# Designing a nanobody against a halobacterial Hsp20 protein

The target is an Hsp20/alpha crystallin family protein from Halobacteria.

Target sequence: MEMPRQLRSAADRQEDVTITTRESDEGSEIIVDFGPGVEATLDRVGETAIVVAGDRQLEFDVPEDAREVTTNDGILIIKG

Starting nanobody, numbered sequentially rather than by an antibody scheme: QVQLQESGGGLVQPGGSLRLSCAASGSDIIDYTVGWYRQAPGKQREPVAISKSVDDTQYAEPVKGRFTISRDNAQNKVYLQMNSLKPEDTAVYYCWLSDVEYFSASWGQGTQVTVSS

Predicted structure:
Amino acid sequence: MEMPRQLRSAADRQEDVTITTRESDEGSEIIVDFGPGVEATLDRVGETAIVVAGDRQLEFDVPEDAREVTTNDGILIIKG
Amino acid sequence: QVQLQESGGGLVQPGGSLRLSCAASGSDIIDYTVGWYRQAPGKQREPVAISKSVDDTQYAEPVKGRFTISRDNAQNKVYLQMNSLKPEDTAVYYCWLSDVEYFSASWGQGTQVTVSS
Repeated sequence: MEMPRQLRSAADRQEDVTITTRESDEGSEIIVDFGPGVEATLDRVGETAIVVAGDRQLEFDVPEDAREVTTNDGILIIKG
Repeated sequence: QVQLQESGGGLVQPGGSLRLSCAASGSDIIDYTVGWYRQAPGKQREPVAISKSVDDTQYAEPVKGRFTISRDNAQNKVYLQMNSLKPEDTAVYYCWLSDVEYFSASWGQGTQVTVSS
């Protein structure tokens, strides 16, 4: 599962946004943390995800092999 | 700082058509994702359509085949052509623009669309 370019760019340009990736026999996970005290919401339209986290908003292309895209307490999780 | 102003909402009978317009100022929309959200009474705001470029558009399933988003980069405007309108399409429609440089969005004030006989 490839990292969406838009998520990489957000993490590279903002110190309080971090990305963790995890690979296992069960699949891939991409975990994006938008910082402490931030709540995140997720909308989808077609193959595009729109995330609002605090004052931030970004769009990314959902990987074609992603099985799940969710948010929890300021954390965005993409599972392959 | 982009400012957005919607127009074109109104009352229409089921099966009718409306064309919403959104005028942008403060920045050129050519470099931005633009789109439309809607919010029906008592419901959460939901995305309707986005345009990443003139040729790259995506739609929510309930509106596919009936709604068409378009943009005029030269005039800095975004449009939503809504055909075959149903009572379920009744909502306030918001124009929206993503500012990828600042990871933020600009929103219009909304225009009411009411589909009723």

All structures and effects on binding described here are computed predictions, not measurements.

1. Should D56S be considered a gain-of-binding variant? No, its predicted effect is neutral. Neither Asp56 nor Ser56, in the binder's CDR2, keeps a steady hold on the target, which probably explains why removing the charge matters little. The starting design remains the current lead.

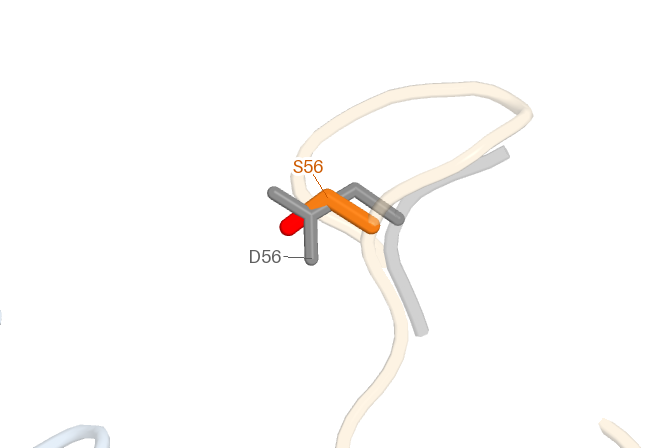
Close-up of D56S, with the old side chain gray and the new one orange; target residues, blue in other close-ups, are too distant to appear. Only one of the repeated predictions is pictured each time, with dashes for its possible hydrogen bonds; the text follows the consensus of the predictions, so the two can differ.

2. If we introduce V54S, Q58D and S98L, should we expect the binder to improve? Yes, improvement is expected. In CDR3, Ser98 hydrogen-bonds to target Glu59, whereas Leu98 lies against the target strand at Gln57, Leu58 and Glu59. In CDR2, Asp58 keeps Gln58's hydrogen bonds to target Thr48's side chain and Glu47's backbone, while neighboring Tyr59 gains a backbone hydrogen bond with target Gly46. Binder position 54 makes no lasting contact either way. Burying more surface under leucine plausibly helps, but no mutation is tested alone. All three carry forward into the current lead.

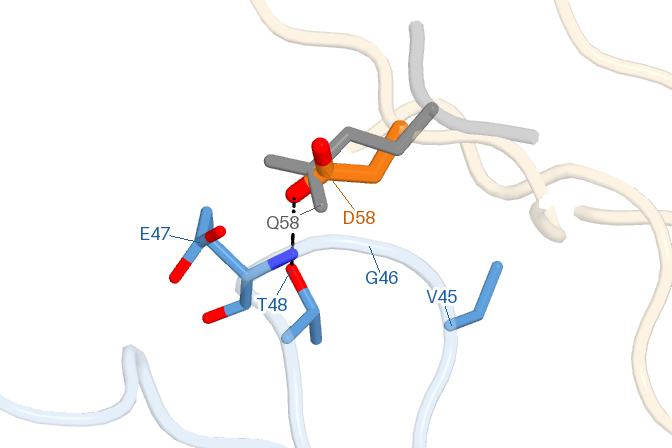
Q58D beside target Val45, Gly46, Glu47 and Thr48.

3. Is the candidate with D58E, Y59W and F103D predicted to bind more strongly? No, it is predicted to bind more weakly. In CDR3, Phe103 rests against target Ala10, Arg13 and Gln14. Asp103 instead forms a salt bridge with Arg13 and touches target Arg56 and Leu58. In CDR2, Glu58 loses the hydrogen bond to target Thr48, and Trp59 loses the backbone bond with Gly46. These losses may outweigh the new charge pair, and the lead stands.

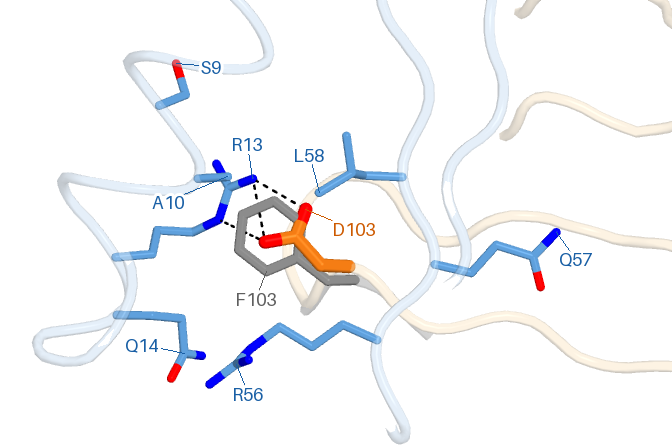
F103D among target Ala10, Arg13, Gln14, Arg56, Gln57 and Leu58.

4. Should Y59H with F103K count as a gain-of-binding variant? No, it suffers a large predicted loss and is dropped. The candidate cannot be placed reliably on the target, so its contacts are unknown. In the lead, Tyr59 bonds to target Gly46 and Phe103 touches target Arg13. A lysine near that arginine could be repelled, though this is only an inference.

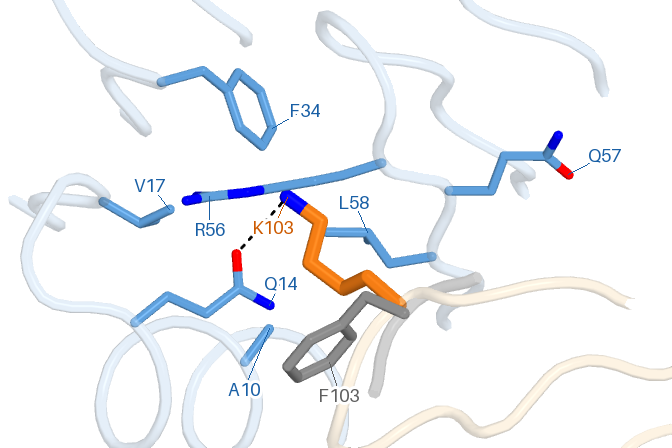
F103K with target Ala10, Gln14, Val17, Phe34 and Arg56 to Leu58.

5. If we introduce K52D and E101K, should we expect improvement? No, expect a decline. Lys52 in CDR2 hydrogen-bonds to target Thr48, leans on Glu59 and forms a salt bridge with Asp61, while Asp52 merely grazes Glu59. Binder position 101 only brushes target Arg13 before and after. Placing an acid beside acidic target residues is the likelier problem, and neither mutation is kept.

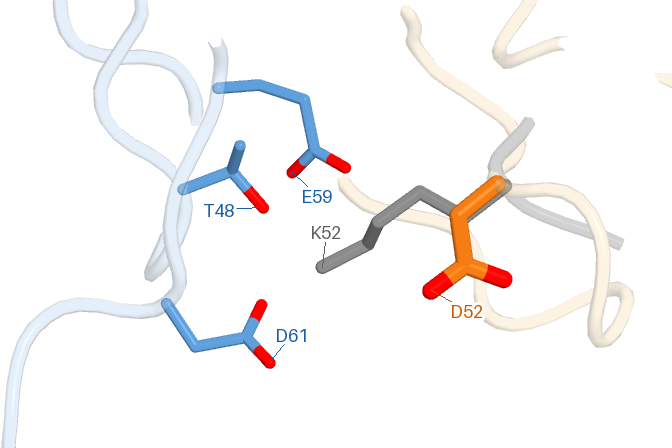
K52D beside target Thr48, Glu59 and Asp61.

6. Is the candidate with T33Y, D58E and E101G predicted to bind more strongly? No, modelled binding is far weaker, and the lead stays. The lead uses Thr33 in CDR1 to hydrogen-bond to target Glu59, and Asp58 to bond to target Glu47 and Thr48, while its Glu101 hardly engages. Larger side chains at 33 and 58 might spoil these bonds, but there is no dependable structure to show it.

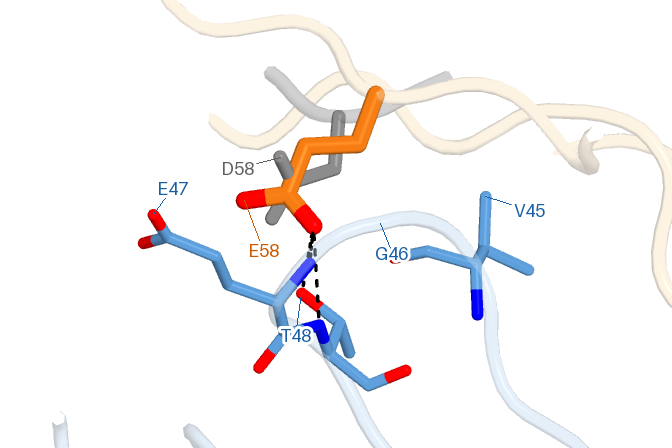
D58E beside target Val45, Gly46, Glu47 and Thr48.

7. Should L98Y be considered a gain-of-binding variant? No, predicted binding falls sharply. Like Leu98, the binder's Tyr98 covers target Gln57, Leu58 and Glu59, and it even adds a hydrogen bond to the Gln57 backbone. The contacts therefore do not explain the loss. Perhaps a bulky, rigid ring fits this site less comfortably than leucine, which is retained.

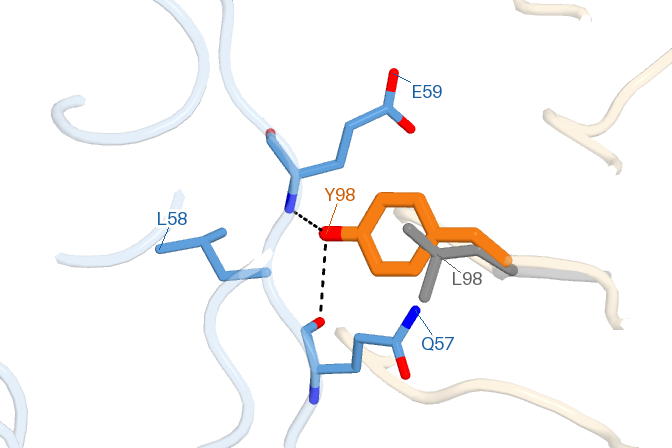
L98Y against target Gln57, Leu58 and Glu59.

8. If we introduce K52H, V100A and A105S, should the binder improve? No, expect a steep decline, with no trustworthy arrangement of the complex. Histidine is shorter than lysine and mostly uncharged, so it probably cannot replace Lys52's salt bridge to target Asp61. In the lead's CDR3, Ala105 sits against target Gln57 and Val100 skims Glu59, so those mutations may also contribute. None carries forward.

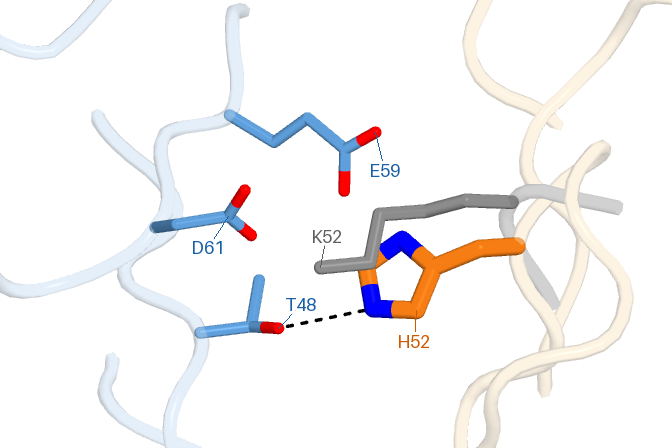
K52H near target Thr48, Glu59 and Asp61.

9. Is the candidate with I50L and E101Y predicted to bind more strongly? No, computed binding is comparable. The binder's Ile50 touches target Val45, and Leu50 also reaches Thr48 and the target's own Ile50. Tyr101 settles against target Arg13, which Glu101 only brushes. Extra contacts need not make a better design, and the lead is unchanged.

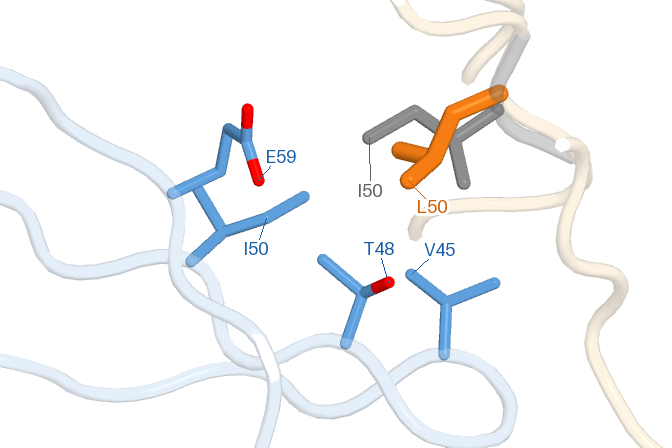
I50L with target Val45, Thr48, Ile50 and Glu59.

10. Should S104K be considered a gain-of-binding variant? Yes, it is predicted to gain binding. Ser104 in CDR3 makes only glancing contact with target Gln57. Lys104 reaches Asp55 in a target loop, forming a salt bridge and a hydrogen bond to its backbone. This mutation is tested alone, so the gain belongs to it, probably through lysine's reach and positive charge. The candidate becomes the current lead.

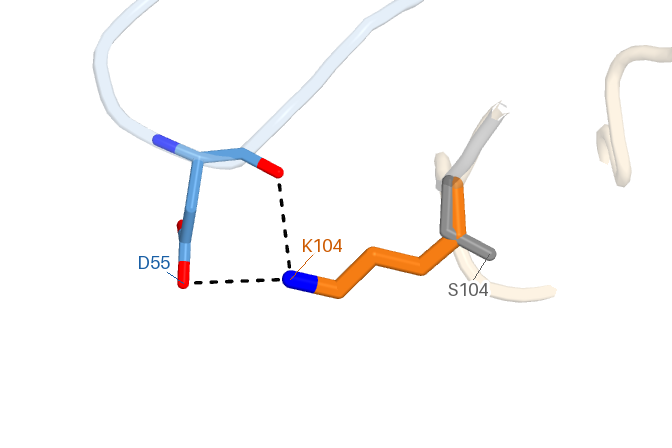
S104K beside target Asp55.

11. If we introduce I50T, D58W and K104G, should we expect improvement? No, expect a large decline, so the lead stays. The candidate's placement is uncertain, but each mutation could remove something useful. Threonine offers less hydrophobic surface to target Val45, tryptophan replaces a compact hydrogen-bond partner of target Thr48, and glycine cannot form the salt bridge to target Asp55.

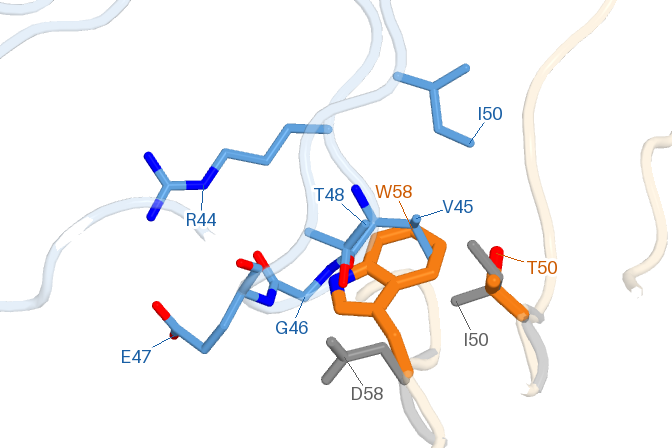
D58W and I50T, laid onto the earlier design's pose, with target Arg44 to Thr48 and Ile50.

12. Is the candidate with D58P and V100K predicted to bind more strongly? No, weaker binding is predicted. Pro58 still touches target Val45 but loses Asp58's contact with Gly46 and hydrogen bond to Thr48. The binder's Ile50 also slips off Val45. Lys100, like Val100, scarcely meets target Glu59 and forms no salt bridge. Proline's lack of a polar side chain may be the main cost, and both mutations are discarded.

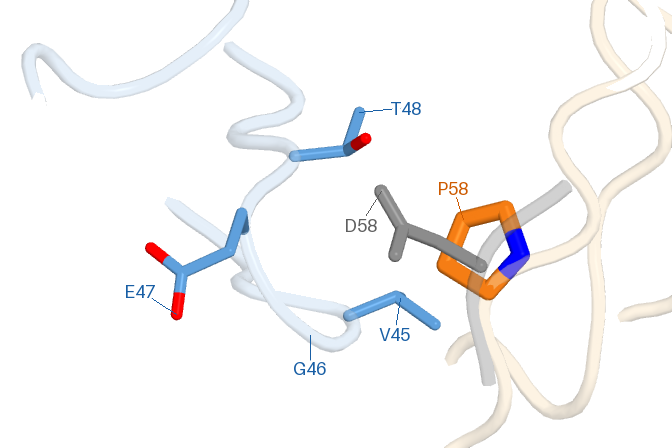
D58P beside target Val45, Gly46, Glu47 and Thr48.

13. Should W96Y count as a gain-of-binding variant? No, the predicted loss is large. Trp96 in CDR3 lies against target Ile50 and Gln57, which the smaller Tyr96 hardly reaches. The binder's Pro47 and Leu98 also lose contact with target Ile50 and Leu58, respectively. Tryptophan's broad ring seems necessary to span this surface, and it stays.

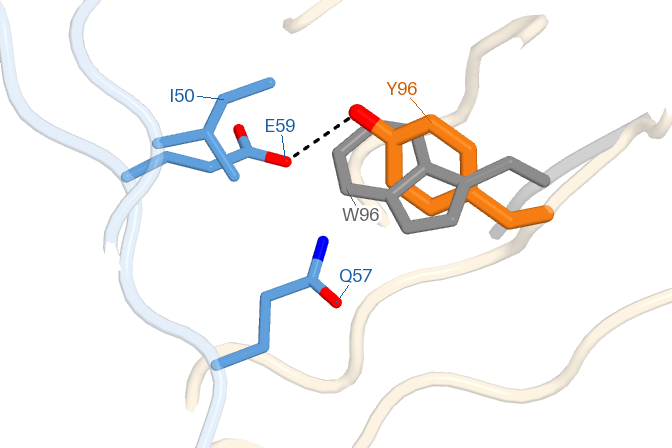
W96Y with target Ile50, Gln57 and Glu59.

14. If we introduce K52Q and F103Y, should the binder improve? No, expect it to fare far worse. Neutral Gln52 hydrogen-bonds to target Asp61 but loses lysine's salt bridge and its contacts with Thr48 and Glu59. Tyr103 keeps the backbone pairing with target Gln57, trades Arg13 for Leu58 and bonds to the Ala10 backbone. The lost charge is a plausible cause, though the pair cannot be separated here. The lead is retained.

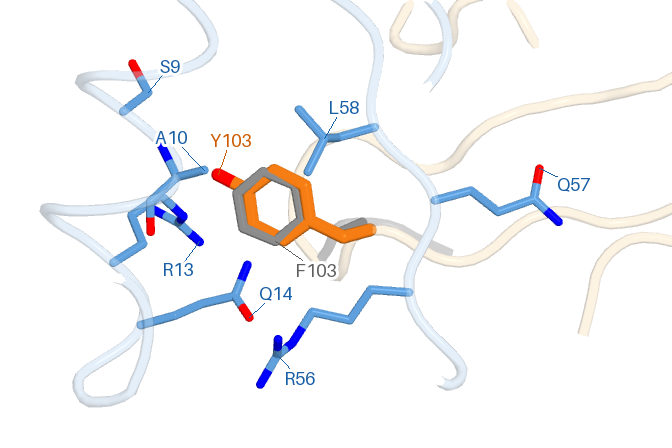
F103Y among target Ala10, Arg13, Gln14, Gln57 and Leu58.

15. Is the candidate with T33S, K52H and L98F predicted to bind more strongly? No, predicted binding is much weaker, and the lead holds. No reliable complex emerges. In the lead, Thr33, Lys52 and Leu98 all meet target Glu59, so the mutations may disturb one shared patch. The result echoes earlier losses on replacing Lys52 or putting a ring at position 98.

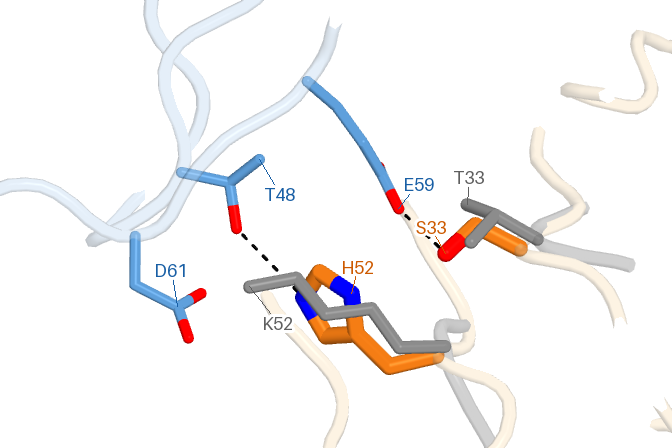
K52H and T33S near target Thr48, Glu59 and Asp61.

16. Should S53T with F103Y be considered a gain-of-binding variant? Yes, a gain is predicted. Compared with Phe103, Tyr103 gives up target Arg13 and adds Arg56 and Leu58, while keeping Ala10, Gln14 and the backbone pairing with Gln57. Position 53 in CDR2 has no stable contact as serine or threonine. Tyrosine's wider coverage of the strand may explain the gain, although Thr53 could help indirectly. Both mutations carry forward.

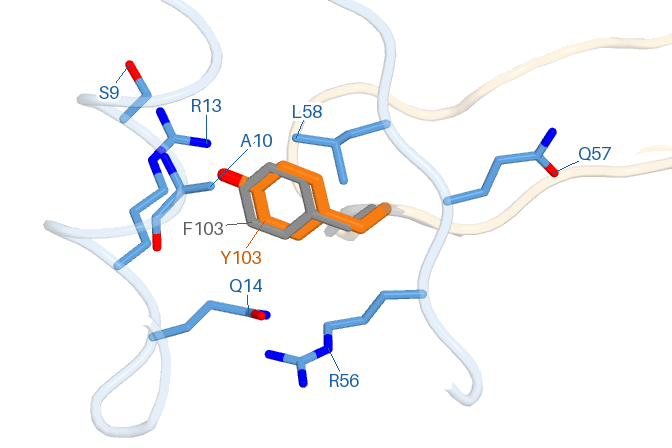
F103Y among target Ala10, Arg13, Gln14, Arg56, Gln57 and Leu58.

This last candidate is the best overall, carrying S53T, V54S, Q58D, S98L, F103Y and S104K. It is predicted to bind far better than the starting design, with moderate confidence in the modelled interface.

Final sequence: QVQLQESGGGLVQPGGSLRLSCAASGSDIIDYTVGWYRQAPGKQREPVAISKTSDDTDYAEPVKGRFTISRDNAQNKVYLQMNSLKPEDTAVYYCWLLDVEYYKASWGQGTQVTVSS

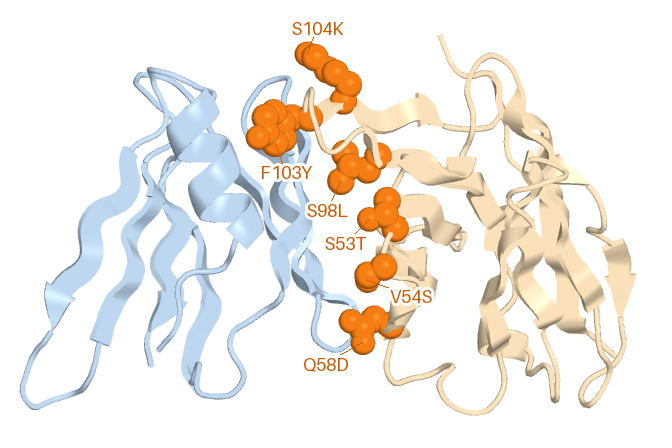
The final complex, with the target pale blue, the binder pale orange and side chains that differ from the start as orange spheres.

The predictions favor a binder whose CDR3 covers the target strand from Arg56 to Glu59. That calls for a broad tryptophan at binder position 96, an aliphatic leucine at 98, and an aromatic ring at 103, between the target's helix and strand. They also favor lysines at 52 and 104, facing target Asp61 and Asp55. Around target Val45 to Thr48, isoleucine or leucine suits binder position 50, and a compact hydrogen-bonding aspartate suits 58, beside Tyr59.

The predictions argue against shrinking Trp96, putting a ring at 98, placing a charge at 103, replacing Lys52, or using glutamate, tryptophan or proline at 58. The evidence is firmest at 96, 98 and 104, where single mutations are tested, while the other preferences are inferred from combinations.